Target, the acid stress-induced BolA-like protein IbaG/YrbA from Gammaproteobacteria: MSADEVKALLEQALPDTTFEVEGGGAKFSVRAIGDIFAGKRPVQRQQTIYGVLNDKIASGEIHAVTMALFTPDEWSAQEN

Starting binder, a nanobody numbered sequentially along its chain: EVQLVESGGGLVQAGGSLGLSCSASGLILSLGLNGWYRQAPGKQREFVARIVGVSSTKYADTVKGRFTISRDNAKNTVYLQMNSLKPEDTAVYYCSSLTLSRRRYWGQGTLVTVSS

Structure prediction before any mutation:
């Protein structure tokens, strides 16, 4: 799969979250900013992303995903 | 070159409405966190509103229920609709975009004056 295809899957499922996806083949890096992560611990945030990509992981089209997942408040606080 | 250009500022009577827009070039607004800030004379710049994704919004308490942020991705433009304006809303309003690369961009501002 391409990074653009992974990004499109994520955006379709989570339209209120902004994504940047890098990588290719079967290994990808995902950065996301969304209010959906508020009140969630890191593992819960990861499960949100895995839930979207589950079919592609099961098929072997995605083998590894590195994640950096933030709320908008967390993201804004780092440079305000 | 990245540019954010605000427009729509002006003089309006208290209780009136005004719509601001911010057009972006050199940068895709939907790929980041977009916001409005304002600075009144003699005061620090303060947060007004922000949007992320399709419709995930947040507002300062002082503008909740009166102001609405939105974005048109096809026009690469973010908006601030301001209703029930008060003299306390008088400020220079700045558009901002915070990218996923942690770069923050600012427009040059548009002046809003609310007369009593």
């Amino acid at each position: 799969m391409s990074a653009d295809e992974v990004k499109a899957l994520l955006e379709q499922a989570l339209p209120d979250t902004t994504f940047e996806v890098e990588g290719g083949g079967a290994k990808f890096s995902v950065r996301a900013i969304g209010d959906i992560f508020a009140g969630k611990r890191p593992v819960q945030r990861q499960q949100t992303i895995y839930g979207v990509l589950n079919d592609k992981i099961a098929s072997g089209e995605i083998h590894a995903v590195t994640m950096a997942l933030f709320t908008p408040d967390e993201w804004s606080a780092q440079e305000n | 070159e990245v540019q954010l250009v605000e427009s729509g500022g002006g003089l309006v009577q208290a209780g009136g409405s005004l719509g601001l827009s911010c057009s972006a070039s050199g940068l895709i607004l939907s790929l980041g966190l977009n916001g409005w800030y304002r600075q009144a004379p003699g005061k620090q710049r303060e947060f007004v509103a922000r949007i992320v994704g399709v419709s995930s919004t947040k507002y300062a308490d002082t503008v909740k229920g009166r102001f609405t942020i939105s974005r048109d991705n096809a026009k690469n433009t973010v908006y601030l609709q301001m209703n029930s304006l008060k003299p306390e809303d008088t400020a220079v309003y700045y558009c901002s975009s915070l990218t996923l690369s942690r770069r923050r961009y600012w427009g040059q501002g548009t002046l809003v004056t609310v007369s009593s």

Every structure and binding effect described here was predicted by computation, not measured.

## Round 1

The binder received Leu33→Ile in CDR1 and Ser101→Asn in CDR3. Leu33 had rested against the target's Pro72, while Ser101 had only grazed its Glu20 and Trp75. The pair was predicted to be neutral and was not kept.

The new isoleucine reached target Ile33 and Trp75 as well as Pro72, and Asn101 remained peripheral. Binder Gly53 lost its backbone hydrogen bond to target Thr18, which may have offset the extra packing.

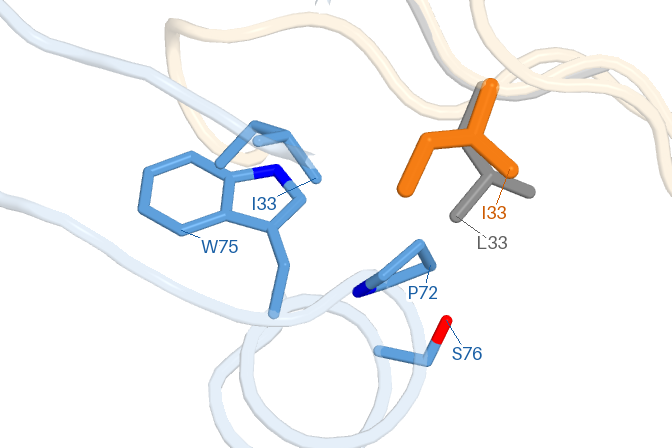
Leu33→Ile, with the old side chain in gray, the new one in orange, and target Ile33, Pro72, Trp75 and Ser76 in blue. In every panel, a dashed line is a polar contact in that particular model; a bond that most other predictions lack is treated as absent in the text.

## Round 2

Leu98→Ile and Ser101→Val changed two CDR3 residues, the first packed against target Trp75 and Ser76, the second scarcely in contact. The variant ranked lower than the starting design and was dropped.

It could not be placed reliably on the target, so contacts offered no explanation. Both new side chains branch next to the backbone, which might have disturbed the loop's shape.

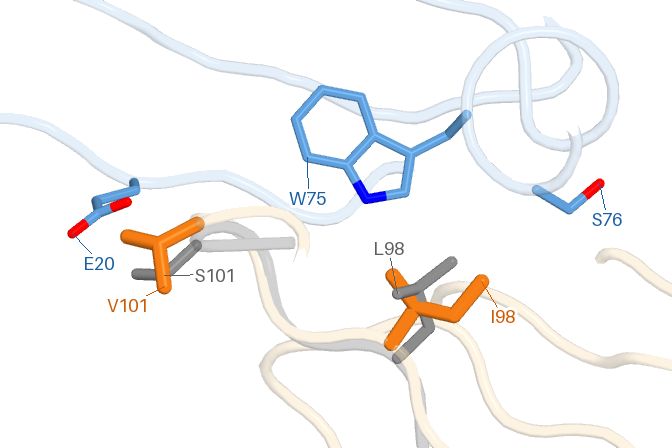
Leu98→Ile and Ser101→Val near target Glu20, Trp75 and Ser76.

## Round 3

The single replacement Leu31→Asn altered a CDR1 residue that had only brushed the target's Lys7 and Thr18. It was predicted to strengthen binding greatly, and this became the best design so far.

Asn31 formed a hydrogen bond to target Lys7. An amide oxygen can accept a hydrogen bond from lysine's charged amino group, whereas leucine offers it nothing, so the gain probably came from giving a polar target residue a polar partner.

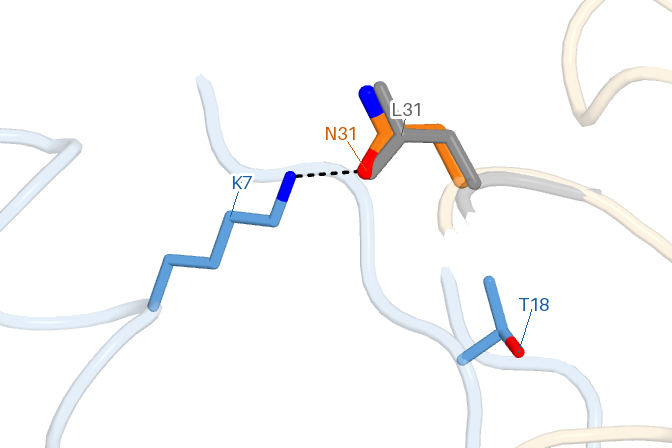
Leu31→Asn beside target Lys7 and Thr18.

## Round 4

Arg50→Pro in CDR2 was combined with Ser101→Lys at the edge of the interface. Arg50 had made a salt bridge with target Asp35 and lain against Pro72. The combination was predicted to be strongly deleterious and was discarded.

No dependable bound structure emerged. Proline cannot make the salt bridge and tends to disrupt a strand, making it a plausible cause, although the lysine's effect was not separated.

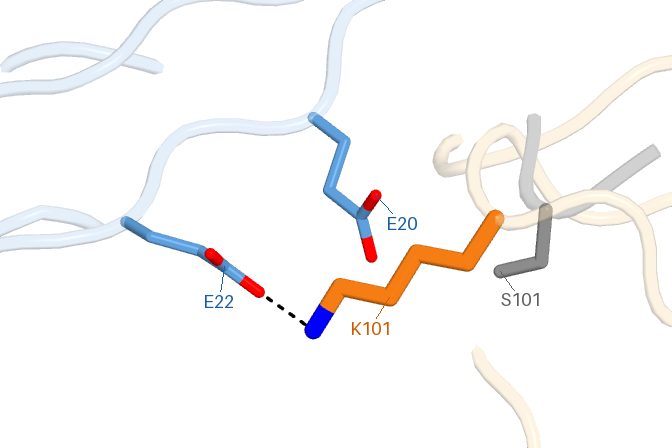
Ser101→Lys near target Glu20 and Glu22.

## Round 5

The binder's replacements were Ser55→Arg and Arg102→Ser. Ser55 had hydrogen-bonded to target Asp16 through both backbone and side chain. Arg102 had packed against target Trp75 and Gln78 and hydrogen-bonded to the latter. The variant ranked lower and was set aside.

Arg55 kept only the backbone bond, and Ser102 hardly reached the target. Either loss could have accounted for the decline.

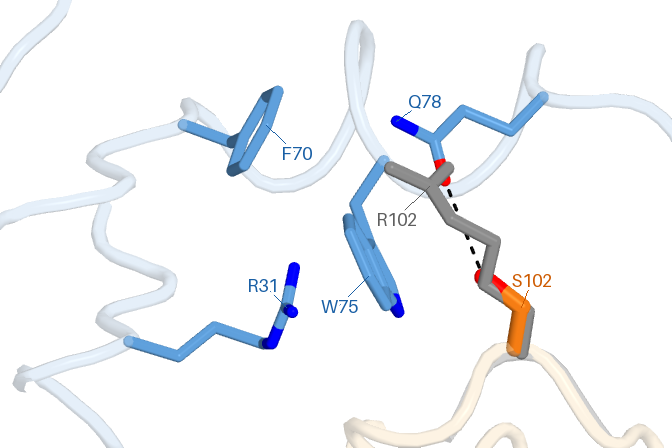
Arg102→Ser among target Arg31, Phe70, Trp75 and Gln78.

## Round 6

Val54→Arg was paired with Arg102→Met. Binder Val54 had packed against target Pro15, with backbone hydrogen bonds to Pro15 and Asp16, and Arg102 had engaged target Trp75 and Gln78. The pair was predicted to boost binding, and both replacements were carried forward.

Arg54 kept the Pro15 contacts but not the bond to Asp16. Met102 lay against target Trp75, Gln78 and Glu79, and binder Val52 picked up packing against target Ile33. A flexible, nonpolar side chain may have suited the surface around Trp75, but neither replacement was tested alone.

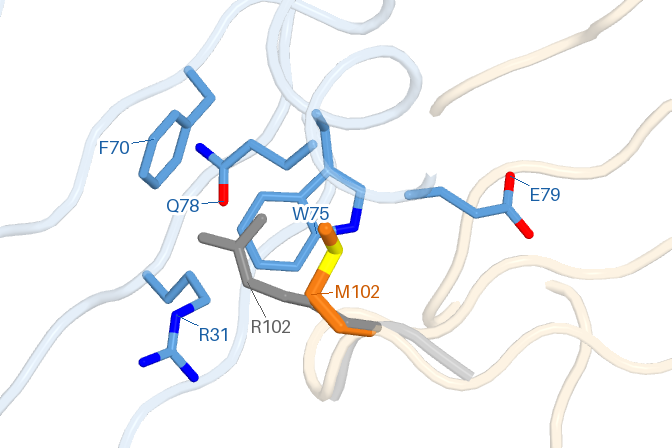
Arg102→Met with target Trp75, Gln78, Glu79 and their neighbours.

## Round 7

Arg54→Tyr and Leu100→Phe introduced aromatic rings into the binder. Arg54 had contacted target Pro15. Leu100 had nestled among target Thr18, Phe19, Glu20, Arg31 and Ile33, with a backbone hydrogen bond to Arg31. The changes were predicted to diminish binding and were not adopted.

Tyr54 preserved the Pro15 contacts, while Phe100 kept leucine's partners and added target Ala32 and Trp75. The contacts did not explain the decline, though the rigid ring may have crowded the site.

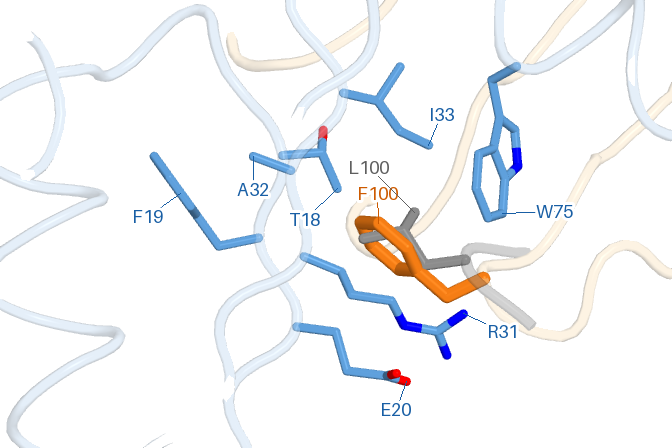
Leu100→Phe amid target Thr18, Phe19, Glu20, Arg31, Ala32, Ile33 and Trp75.

## Round 8

Arg50→Ile was made alone, at the binder residue that paired with target Asp35 and leaned on Pro72. The variant ranked far lower than the best design so far, so arginine stayed.

Its position on the target was uncertain. Isoleucine is shorter and uncharged, and together with the proline result this suggested that the salt bridge to Asp35 was an anchor.

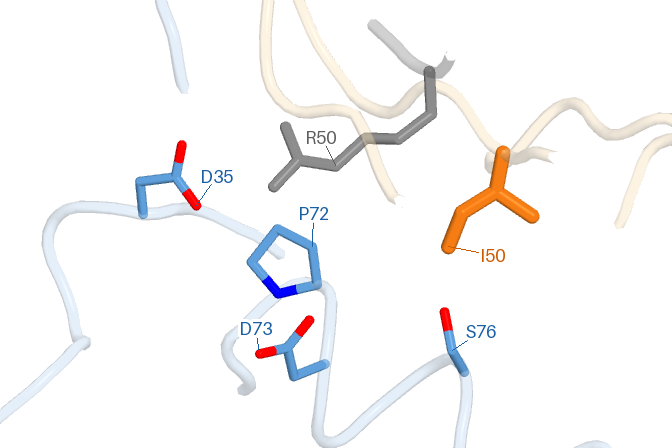
Arg50→Ile facing target Asp35, Pro72, Asp73 and Ser76.

## Round 9

Leu100→Gly changed the CDR3 residue lying across target Thr18, Phe19, Glu20, Arg31 and Ile33. It was predicted to weaken binding sharply and was rejected.

Gly100 made only glancing contact, and the backbone hydrogen bond to target Arg31 disappeared. Binder Leu98 took over Thr99's backbone bond to target Trp75 and reached Glu79, while binder Asn31 met target Glu20. These adjustments apparently could not make up for leaving the target's strands uncovered, and glycine may also have loosened the loop.

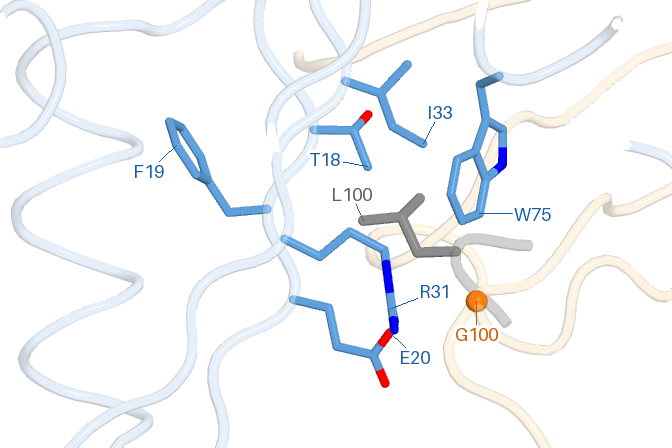
Leu100→Gly with target Thr18, Phe19, Glu20, Arg31, Ile33 and Trp75.

## Round 10

Asn31→Ser and Gly32→Leu altered adjacent CDR1 residues. Asn31 had hydrogen-bonded to target Lys7, and Gly32 had skimmed target Thr18. The pair was predicted to be highly deleterious, and neither was retained.

Ser31 lacked the hydrogen bond, perhaps being too short to reach, and Leu32 added no real packing. Replacing glycine might also have strained the backbone.

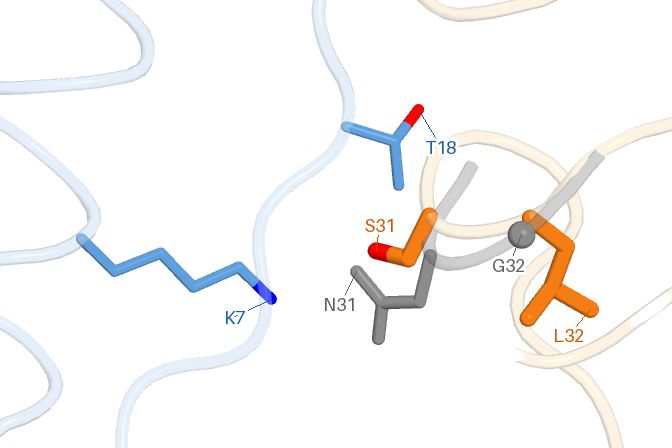
Asn31→Ser and Gly32→Leu beside target Lys7 and Thr18.

## Round 11

Ser55→Tyr accompanied Leu100→Phe. Binder Ser55 had hydrogen-bonded to target Asp16, and Leu100 had covered the strand surface around target Phe19 and Ile33. This design ranked lower and was left behind.

Tyr55 lost the side-chain bond to Asp16 but kept the backbone one. Phe100 again added target Ala32 and Trp75, and binder Leu98 reached target Glu79. Both phenylalanine variants thus touched more of the target yet fared worse, although each carried another replacement that could have been responsible.

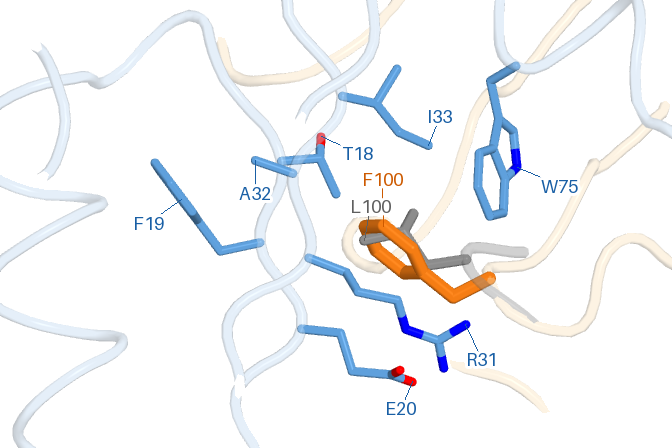
Leu100→Phe against target Thr18 to Glu20, Arg31 to Ile33, and Trp75.

## Round 12

Leu33→Asn and Leu98→Glu put polar groups in place of binder leucines. The first had touched target Pro72, the second target Trp75 and Ser76. Binding was predicted to diminish greatly, and both leucines were kept.

The complex could not be modelled with confidence. Proline and tryptophan present largely nonpolar rings, so burying an amide or a charge against them was probably costly.

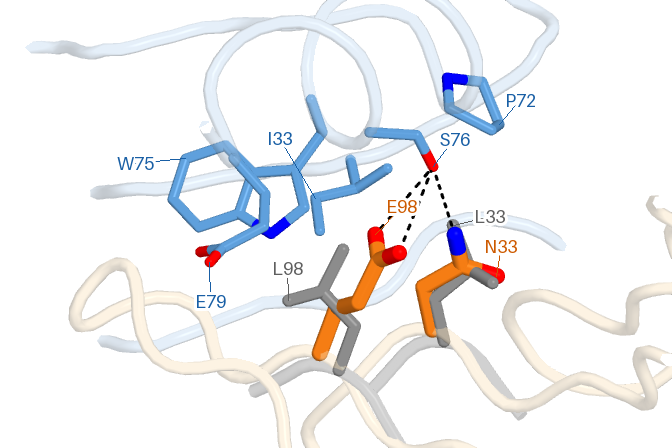
Leu33→Asn and Leu98→Glu near target Ile33, Pro72, Trp75, Ser76 and Glu79.

## Round 13

Asn31→Val was tried with Gly32→Leu, replacing the binder's hydrogen-bond partner for target Lys7 and the glycine near target Thr18. The variant ranked far lower and went no further.

There was no trustworthy bound arrangement to inspect. Valine's side chain cannot hydrogen-bond to lysine, which fitted the earlier results at position 31. However, Leu32 was shared with round 10 and could have contributed to both declines.

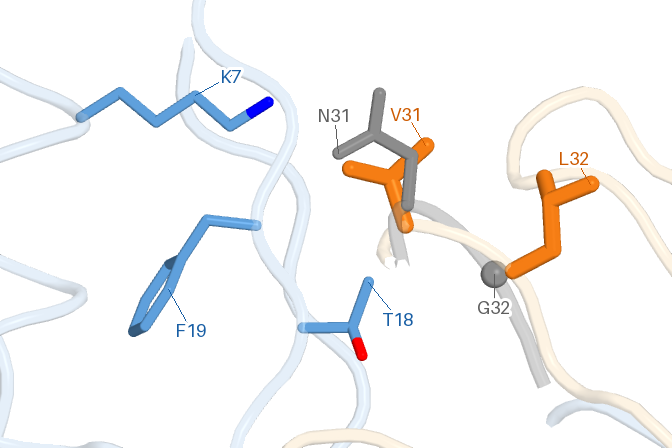
Asn31→Val and Gly32→Leu with target Lys7, Thr18 and Phe19.

## Round 14

CDR3 received Leu100→Met and Met102→Ala. Leu100 had sat on the target's strands, and Met102 against its Trp75, Gln78 and Glu79. The pair was predicted to be beneficial, and the variant became the best design so far.

Met100 retained all of leucine's contacts. Ala102 still touched Trp75 and Gln78 and gained backbone hydrogen bonding to target Asn80, while binder Leu98 now packed against Glu79. The small alanine may have let the loop approach the target's C-terminus, and methionine may have adapted well to the strands, but their contributions were not separated.

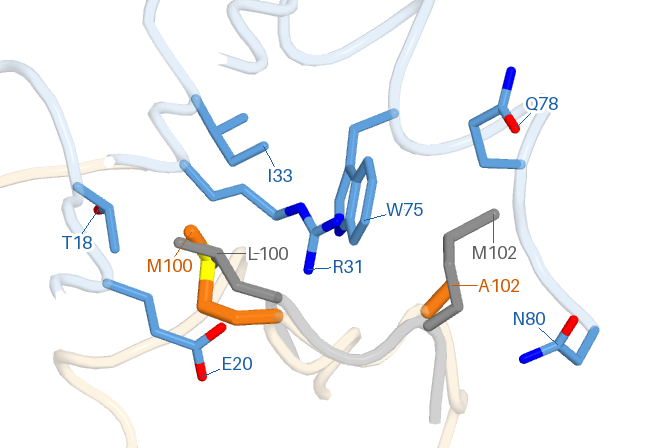
Leu100→Met and Met102→Ala among target Thr18, Glu20, Arg31, Ile33, Trp75, Gln78 and Asn80.

## Round 15

Met100→Tyr replaced the binder side chain spanning target Thr18, Phe19, Glu20, Arg31 and Ile33. It was predicted to weaken binding severely, so methionine remained.

Tyr100 packed against the same residues and added hydrogen bonds to Thr18 and the Phe19 backbone. Its own backbone bond to target Arg31 was lost, as was binder Gly53's to Thr18. The bulky ring probably displaced these interactions, in keeping with the phenylalanine results.

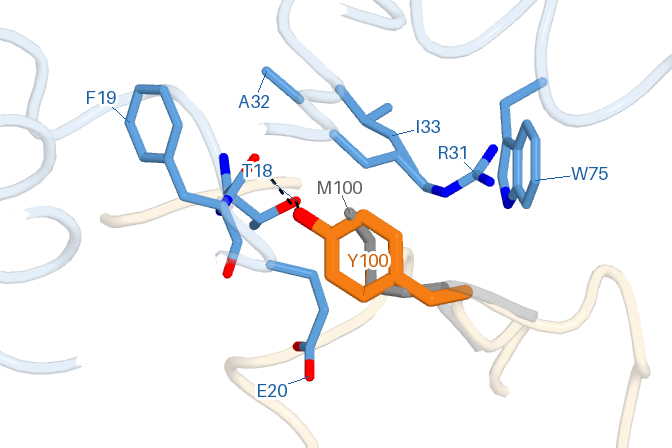
Met100→Tyr over target Thr18 to Glu20, Arg31 to Ile33, and Trp75.

## Round 16

Ser101→Trp changed a binder residue whose backbone now hydrogen-bonded to target Asn80. The variant ranked lower and was not carried forward.

Trp101 lay against target Glu20, Glu22 and Arg31, and the bond to Asn80 was gone. Placing a large ring on charged residues that favor water was probably a poor exchange for that bond.

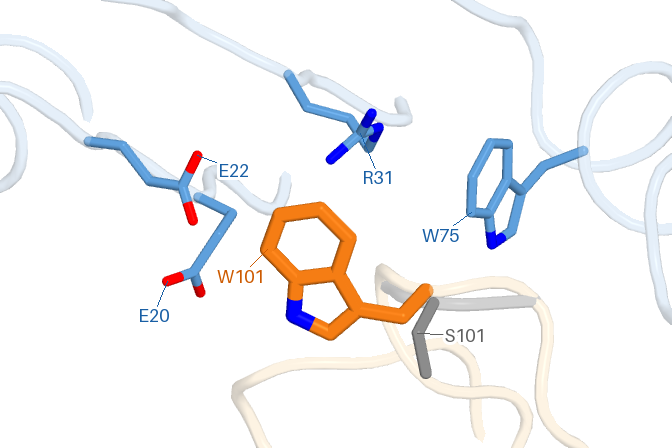
Ser101→Trp near target Glu20, Glu22, Arg31 and Trp75.

## Round 17

Met100→Lys was combined with Arg104→Asn. Binder Met100 had covered the target's strands, and Arg104 had packed against target Glu79 and formed a salt bridge with it. The pair was predicted to be strongly deleterious and was dropped.

No binding mode was predicted reliably. Lysine would have put a positive charge on a partly nonpolar patch beside target Arg31, and asparagine could not have kept the salt bridge. Either might have caused the drop.

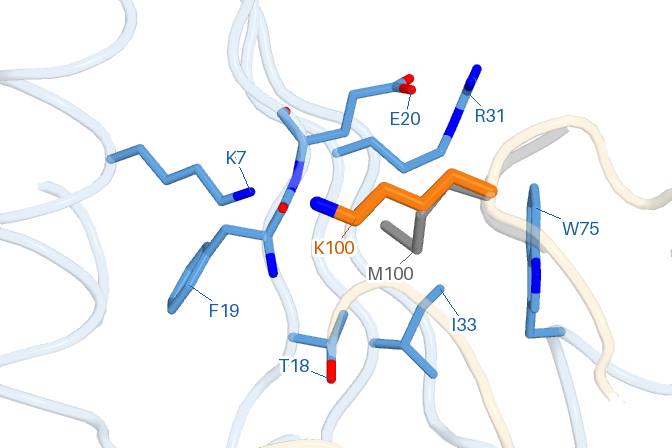
Met100→Lys, with the variant laid onto the earlier design's pose, near target Lys7, Thr18 to Glu20, Arg31, Ile33 and Trp75.

## Round 18

The binder received Leu98→Thr and Thr99→Trp. Leu98 had contacted target Trp75, Ser76 and Glu79, and Thr99's backbone had hydrogen-bonded to Trp75. The variant ranked far lower and was discarded.

Thr98 no longer packed against Ser76, and Trp99 lost the hydrogen bond while scarcely meeting the target. Binder Gly53 lost its bond to target Thr18, and Ala102 its packing against target Trp75 and Gln78. Although binder Val52 and Met100 gained contacts with Thr18 and Trp75 respectively, the widespread changes suggested a poorer overall fit.

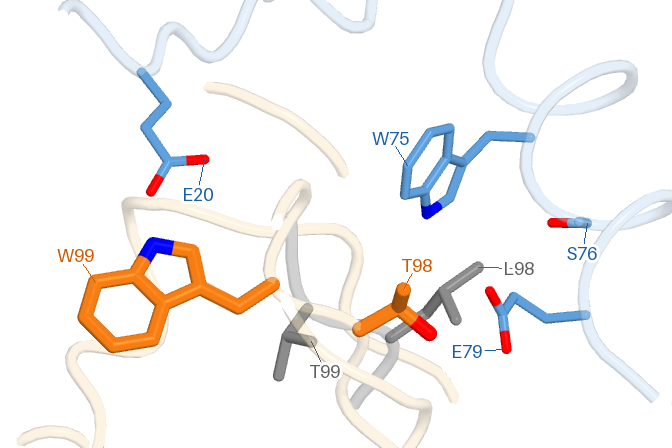
Leu98→Thr and Thr99→Trp beside target Glu20, Trp75, Ser76 and Glu79.

## The resulting design

The best design overall came from round 14 and ranked far higher than the start, with a confidently predicted interface. Its net replacements were Leu31→Asn, Val54→Arg, Leu100→Met and Arg102→Ala.

Final sequence: EVQLVESGGGLVQAGGSLGLSCSASGLILSNGLNGWYRQAPGKQREFVARIVGRSSTKYADTVKGRFTISRDNAKNTVYLQMNSLKPEDTAVYYCSSLTMSARRYWGQGTLVTVSS

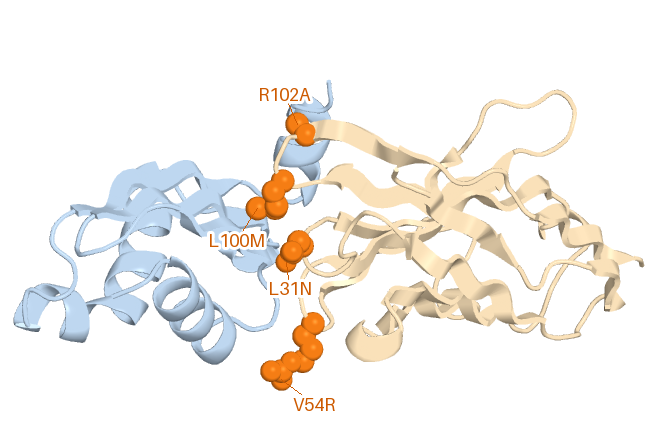
The whole final complex, with the target in pale blue, the binder in pale orange, and side chains that differ from the start as orange spheres.

## What this target wants from a binder

The predictions favored specific polar partners in CDR1 and CDR2. The clearest were binder Asn31 for target Lys7 and binder Arg50 for target Asp35, each supported by a single replacement. Paired replacements also pointed to keeping Ser55 for target Asp16. Position 54 held target Pro15 with every side chain tried, and binder Lys58's salt bridge to target Asp73 went untested.

In CDR3, the predictions favored a flexible, nonpolar methionine or leucine at position 100, lying across the target's strands. They also favored Leu98 against target Trp75, with Thr99, Ser101 and Ala102 making backbone hydrogen bonds to target Trp75 and Asn80, and Arg104 pairing with target Glu79. Of these neighbours, only position 101 was tested alone.

The predictions argued against replacing the binder's Arg50, placing glycine or tyrosine at 100, or placing tryptophan at 101. Less directly, they disfavored phenylalanine or lysine at 100, leucine at 32, and polar residues at 33 and 98. Side chains that preserved the backbone hydrogen bonds generally fared better than larger ones that simply touched more of the target.